A binder for this site on Cmr5, a type III-B CRISPR protein from Paenibacillus aquistagni, faces a mixed chemical problem. The largely helical surface combines nonpolar side chains that favor burial with polar and charged groups that need partners once water is displaced.

Target sequence: MKSIDHHYAKVAYQCVMQQSEATGSEAESYGRLCHKFPSMVMLNGLRLTATYFYSNHKEDPAYLRYLEDMGQALNFAEWNNIPDAEYRHLSRNALQASIWFKRYAEAILHVNAEQISLYKEGAQK

Starting nanobody: QVQLQESGGGLVQAGGSLRLSCAASGSISSNNLVGWYRQAPGKQREFVAISPLGKPLYAGSVKGRFTISRDNAKNTVYLQMNSLEPEDTAVYYCNVNPGPDEYWGQGTQVTVSA

In silico complex, binder last:
């Protein structure tokens, strides 16, 4: 395992373990976002995925919590203004880190892989 | 490979309307999100709207005034801009990322005079 993968695995474990100590729908939603994030990035790219998550935080605080936790892994915080010069590398690193979040969501939160429509109404009403 | 072309910008008085188009060519799916961003002189590029498969998302500053729509048969996304304000003056860009690289259009200038 590369040293950067050790870092992503460590941060993802800590973040997902924090959610396993929470109760209720937020922990379940967080686990589902862990599953959806990598597939959304693969389909729509990091910029649009991050914008979608950031815009939905009022409807479901798990969206912002996931972005904050991913930012912890990547040492990055400006999800609503990703620099063009760094975009390609950040996208690759985000995908790599997000796989660890997904693995731990399955193992610790027991959330199954599901198709969750992130296009449903939530942020606009 | 994807190519994006925005059109429909121009000069309009405050309170007026414009309709922007983003025509996409190349390999994008009806399931891909298309976003609108804008950049005013001296400011950072900011989010305007996303056309998801369900309900669209809007930046707070444009909600209720702008409407995004999509014609999958024409592979085109539209941004209807009503009740325009001078603060809406910017270059408007559409964005899509069907893979590891993102694609931007060339941008279309919108200028709203007081």
């Amino acid at each position: 395992m590369k040293s950067i993968d050790h870092h992503y695995a460590k941060v993802a474990y800590q973040c997902v373990m924090q959610q396993s100590e929470a109760t209720g729908s937020e922990a379940e939603s967080y686990g589902r976002l862990c599953h959806k994030f990598p597939s959304m990035v693969m389909l729509n790219g990091l910029r649009l995925t991050a914008t979608y998550f950031y815009s939905n935080h009022k409807e479901d605080p798990a969206y912002l919590r996931y972005l904050e936790d991913m930012g912890q892994a990547l040492n990055f915080a400006e999800w609503n203004n990703i620099p063009d010069a760094e975009y390609r590398h950040l996208s690759r690193n985000a995908l790599q880190a997000s796989i660890w979040f997904k693995r731990y969501a399955e193992a610790i939160l027991h959330v199954n892989a599901e198709q969750i429509s992130l296009y449903k109404e939530g942020a606009q009403k | 490979q994807v190519q994006l072309q925005e059109s429909g910008g121009g000069l309009v008085q405050a309170g007026g309307s414009l309709r922007l188009s983003c025509a996409a060519s190349g390999s994008i799916s009806s399931n891909n999100l298309v976003g609108w961003y804008r950049q005013a002189p001296g400011k950072q590029r900011e989010f305007v709207a996303i056309s998801p498969l369900g309900k669209p998302l809007y930046a707070g500053s444009v909600k209720g005034r702008f409407t995004i729509s999509r014609d999958n048969a024409k592979n085109t996304v539209y941004l209807q801009m009503n009740s325009l304000e001078p603060e809406d003056t910017a270059v408007y860009y559409c964005n899509v990322n069907p893979g590891p690289d993102e694609y931007w259009g060339q941008g279309t200038q919108v200028t709203v005079s007081a």

All structures and binding effects here are computed estimates, untested by experiment. Numbering is sequential along each chain, not by an antibody scheme. Each trial mutates the best design so far, initially the starting nanobody.

Trial 1. Suppose we introduce G35R+Y58E. What happens to binding?

Result: Predicted binding falls sharply. The binder's G35, in CDR1, only grazes target L48, and its Y58, in CDR2, has no stable contact. The variant cannot be placed reliably, perhaps because arginine needs room that glycine does not.

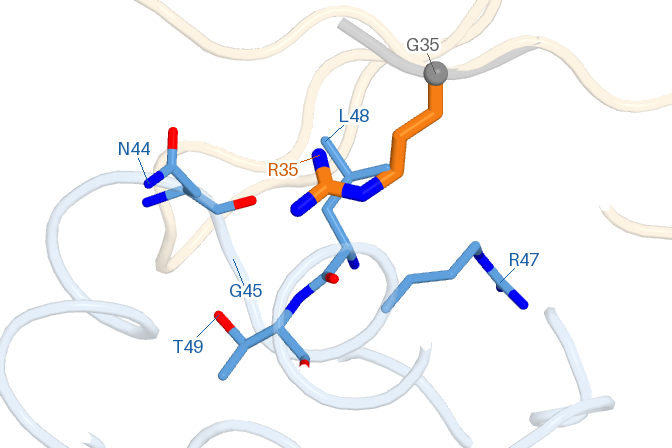
G35R is overlaid on the earlier pose near target R47 and L48, with the old side chain gray, the new one orange and target residues blue. Only one of the repeated predictions is pictured each time, with dashes for its possible hydrogen bonds; the text goes by what most predictions agree on, which may be fewer bonds.

Trial 2. What happens to binding in the L33E+Y58I variant?

Result: It likely drops a long way. The binder's L33, in CDR1, rests against target N44, L48 and Y119, and its backbone hydrogen-bonds to N44. No clear binding mode survives. Burying glutamate's charge there could be costly, though Y58I may contribute.

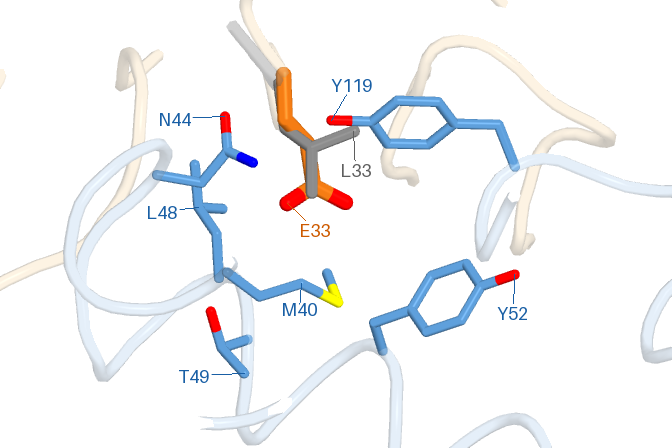
L33E is overlaid on the earlier pose near target N44, L48 and Y119.

Trial 3. After L33Y+G35I, does the nanobody bind more or less avidly?

Result: Much less avidly, the models suggest. Both mutations add bulk beside target L48, and no convincing complex forms. Crowding is plausible, but this pair cannot show which side chain causes it.

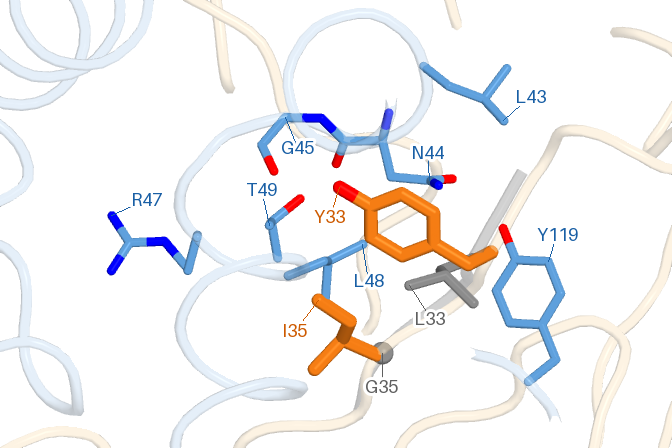
L33Y+G35I is overlaid on the earlier pose near target N44 and L48.

Trial 4. How would you describe the impact of L33K+L57M on binding?

Result: Strongly negative in the prediction, with no dependable pose. Lysine brings a charge toward target L48, while flexible methionine replaces the CDR2 leucine lying against target Y52. Either could disturb the nonpolar packing.

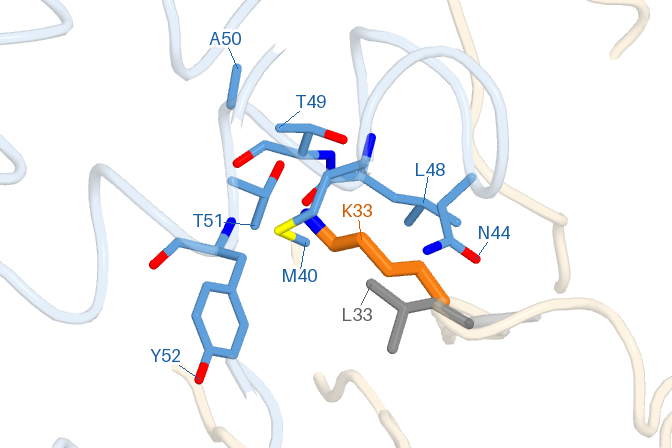
L33K is overlaid on the earlier pose near target L48 and Y52.

Trial 5. Is N31D+G35L likely to harm binding?

Result: Yes, it is predicted to be harmful. The binder's N31, in CDR1, just brushes target L43 and N44, and the variant's placement is uncertain. Arginine, isoleucine and leucine at 35 have all accompanied losses, suggesting little room there, although none is tested alone.

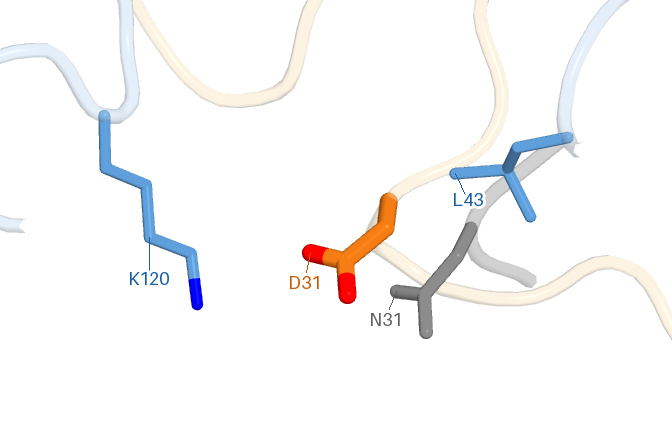
N31D is shown with target L43 and K120.

Trial 6. Does V34I+L57R make this a weaker binder?

Result: Yes, far weaker by prediction, and without a settled pose. The binder's V34 has no lasting target contact. Arginine at 57 may fit against target Y52 less well than leucine, but an indirect effect of V34I on CDR1 is also possible.

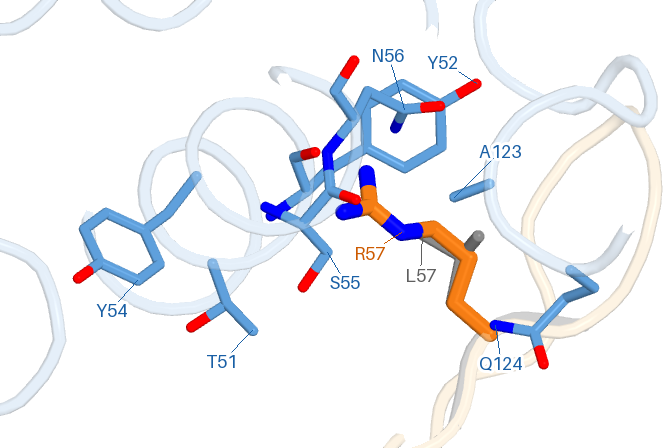
L57R is overlaid on the earlier pose near target Y52, S55 and N56.

Trial 7. If we introduce P52M+E102Y, what happens to binding?

Result: Predicted binding decreases steeply. The binder's E102, in CDR3, forms a salt bridge with target R47 and touches Y87, despite the like charge of D84 nearby. Tyrosine cannot keep that bridge, which may explain why no reliable complex emerges. The binder's P52 has no steady contact, but could help shape CDR2.

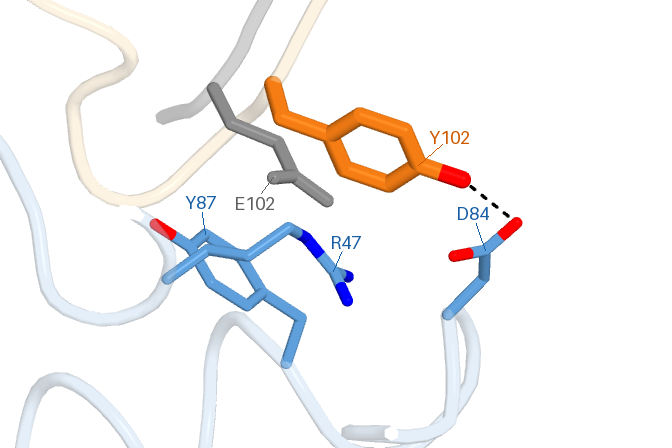
E102Y is shown with target R47, D84 and Y87.

Trial 8. What happens to binding in the L33V+P52R variant?

Result: It is expected to go down substantially, and the pose is unresolved. Valine is shorter than leucine and may not reach target L48 as well. The binder also loses P52 again, so the cause is ambiguous.

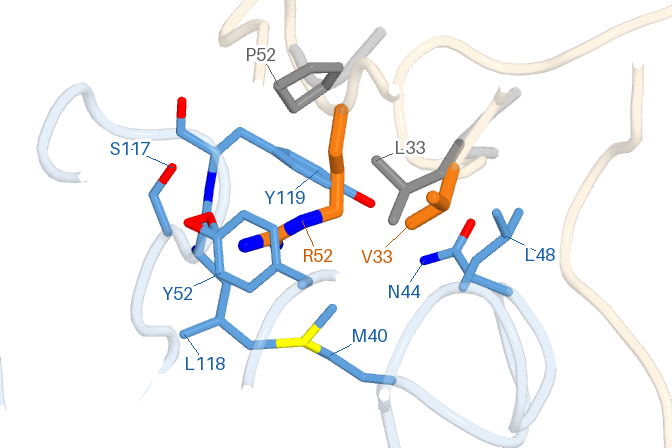
L33V+P52R is overlaid on the earlier pose near target L48, Y52 and Y119.

Trial 9. After K55I+P56T, is binding more or less avid?

Result: Less avid, the prediction suggests. Neither CDR2 residue touches the target consistently, yet the variant lacks a trustworthy pose. The contacts do not explain this loss.

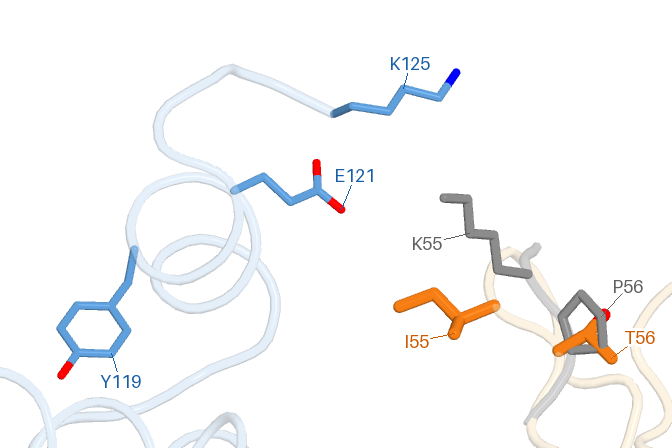
K55I+P56T is shown with target Y119, E121 and K125.

Trial 10. How would you describe the impact of I50Y+K55H?

Result: Very negative for predicted binding. The binder's I50, in CDR2, nestles against target L48 and T51. A tyrosine ring may be too large there, and no well-defined complex appears, though K55H is not ruled out as a cause.

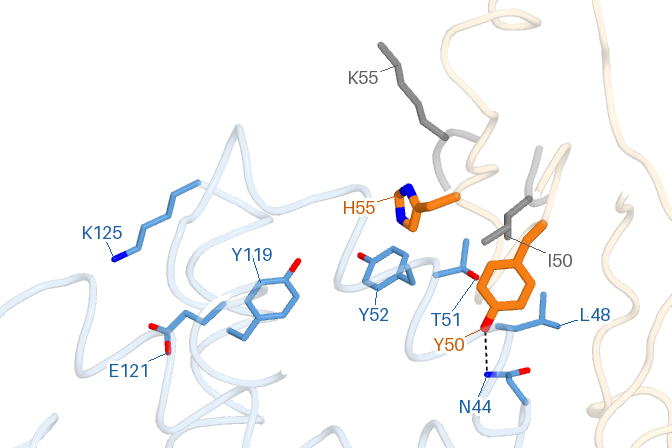
I50Y+K55H is shown with target L48, T51 and Y52.

Trial 11. Is L33Y+P100V likely to harm binding?

Result: No, it is predicted to help. The binder's Y33 keeps the contacts with target N44 and L48, backbone hydrogen bond included, and exchanges Y119 for M40 and Y52. In CDR3, P100 only skims target Y87 and R88, whereas V100 lies against S91 and R92. The binder's N97 gains a hydrogen bond to the backbone of target L48, while its D101 stops packing against target R88.

Both mutations extend the packing, so neither earns sole credit. Tyrosine evidently can fit at 33, which points to G35I as the likelier problem in trial 3. L33Y+P100V carries forward as the best design so far.

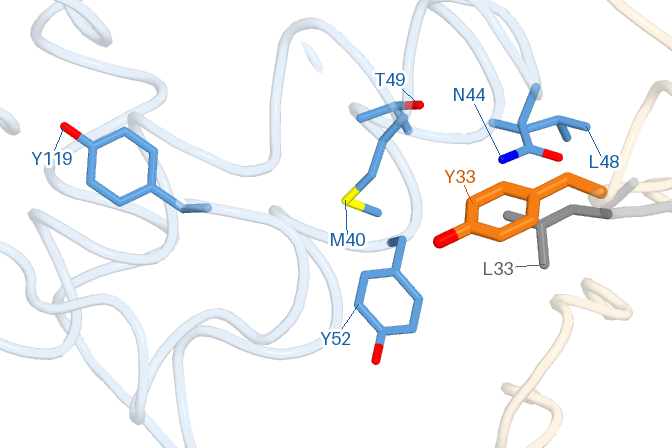
L33Y is shown with target M40, N44, L48 and Y52.

Trial 12. Does Y33M+K55I make this a weaker binder?

Result: Not weaker, just about equivalent in the prediction. The binder's M33 holds target N44 and L48 but lets go of M40 and Y52, and I55 finds no regular partner. Other contacts shift: the binder's I50 picks up target Y52, for example, while its N97 loses the hydrogen bond to target L48. A ring at 33 thus seems dispensable. Neither mutation is kept.

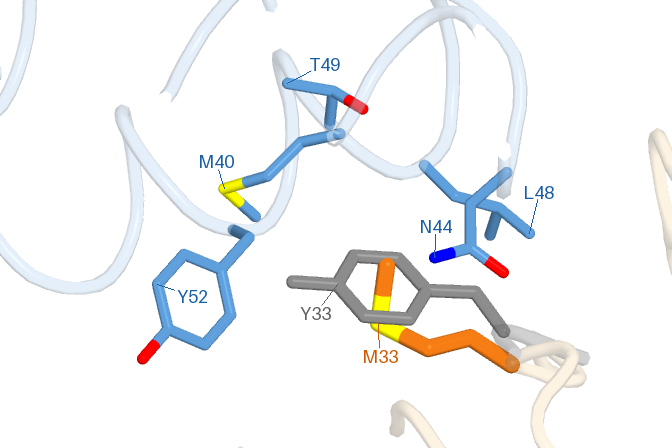
Y33M is shown with target M40, N44, L48 and Y52.

Trial 13. Suppose we introduce S30Y+N97T. What happens to binding?

Result: Predicted binding stays roughly put. Binder position 30 remains without steady contact. In CDR3, T97 keeps the backbone hydrogen bond to target G45 and the packing on G45 and Y87. It gives up hydrogen bonds to target L48 and Y87 but gains one to N44, while the binder's Y33 loses its own to N44. The exchanges may roughly cancel, and the pair is not retained.

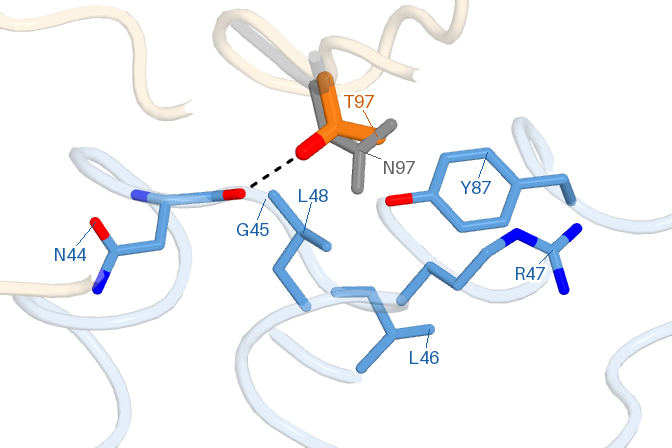
N97T is shown with target N44, G45, L48 and Y87.

Trial 14. What happens to binding in the I50H+L57F variant?

Result: It likely goes far down, with no credible pose modeled. The binder's I50 sits against target T51, and its L57 against target Y52 and S55. Rings may fit these spots less well than branched aliphatic side chains.

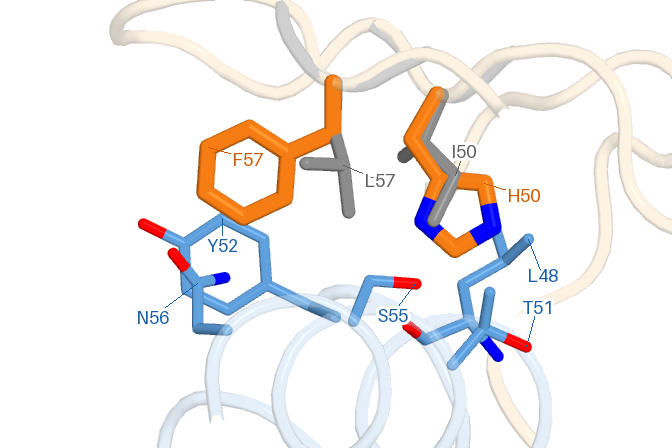
I50H+L57F is overlaid on the earlier pose near target T51, Y52 and S55.

Trial 15. After N31V+G99T, does the nanobody bind more or less avidly?

Result: Far less avidly, by prediction, and its position is unclear. The binder's N31 lightly touches target N44, and its G99, in CDR3, skirts target V41, M42 and G45. Threonine could crowd that approach or restrict the loop, though N31V may also matter.

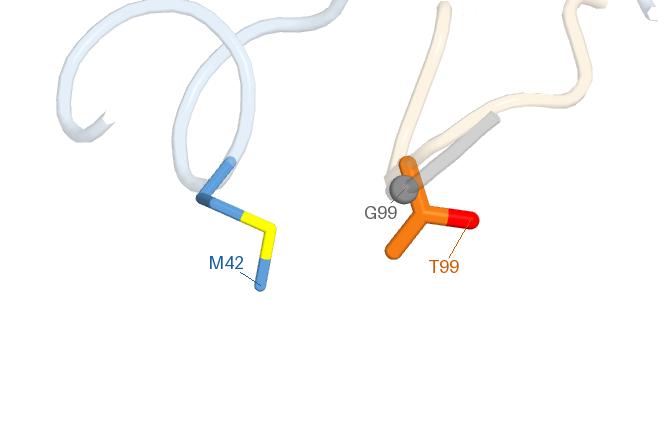
G99T is shown with target M42.

Trial 16. How would you describe the impact of N31G+Y33W?

Result: Positive for predicted binding, and both mutations are kept. The binder's W33 meets the same target residues as tyrosine (M40, N44, L48 and Y52) and preserves the backbone hydrogen bond. Its G31 still only grazes target N44, while its G99 gains a backbone hydrogen bond with target M42. The larger ring may cover the patch better, or glycine may let CDR1 settle.

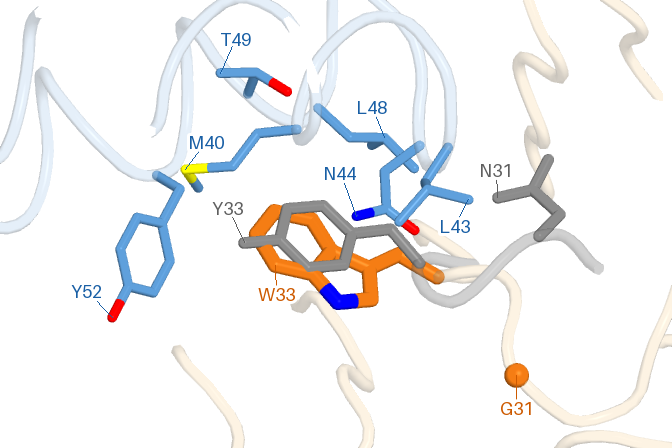
N31G+Y33W is shown with target M40, N44, L48 and Y52.

The overall best design carries N31G+L33W+P100V. It is predicted to bind far better than the starting nanobody, with moderate confidence in its interface.

Final sequence: QVQLQESGGGLVQAGGSLRLSCAASGSISSGNWVGWYRQAPGKQREFVAISPLGKPLYAGSVKGRFTISRDNAKNTVYLQMNSLEPEDTAVYYCNVNPGVDEYWGQGTQVTVSA

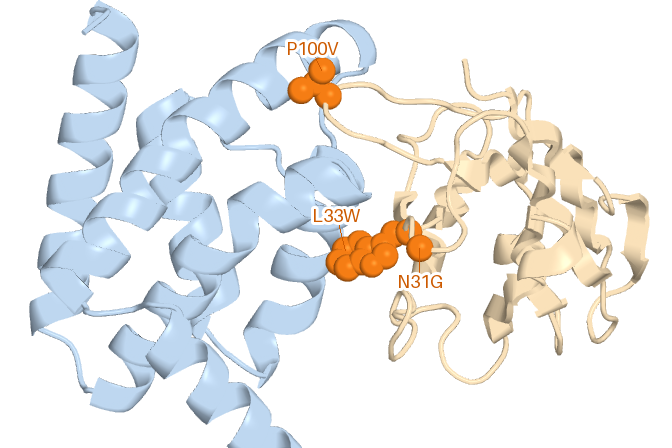
The final complex shows the target in pale blue, the binder in pale orange and the mutated side chains as orange spheres.

For this target, the predictions favor a large, uncharged side chain at binder position 33 over target M40, N44, L48 and Y52. Tryptophan is in the best design, and tyrosine and methionine also fit. The binder's aliphatic I50 and L57 extend that packing across target T51, Y52 and S55, and its V100 covers target R88, S91 and R92.

Around this packing, the models favor acidic binder residues at 101 and 102, facing target R88 and R47. Position 97 accepts asparagine or threonine, with its backbone bonded to target G45. The binder's untested framework residues also take part: Y37, F47 and W104 lie against target R47, L48 or T51, and R45 pairs with target D84.

The predictions argue against enlarging the binder's G35 or G99, placing a charge or a short side chain at 33, and replacing I50, L57, E102 or the CDR2 prolines. Every trial pairs two mutations, so these preferences remain inferences.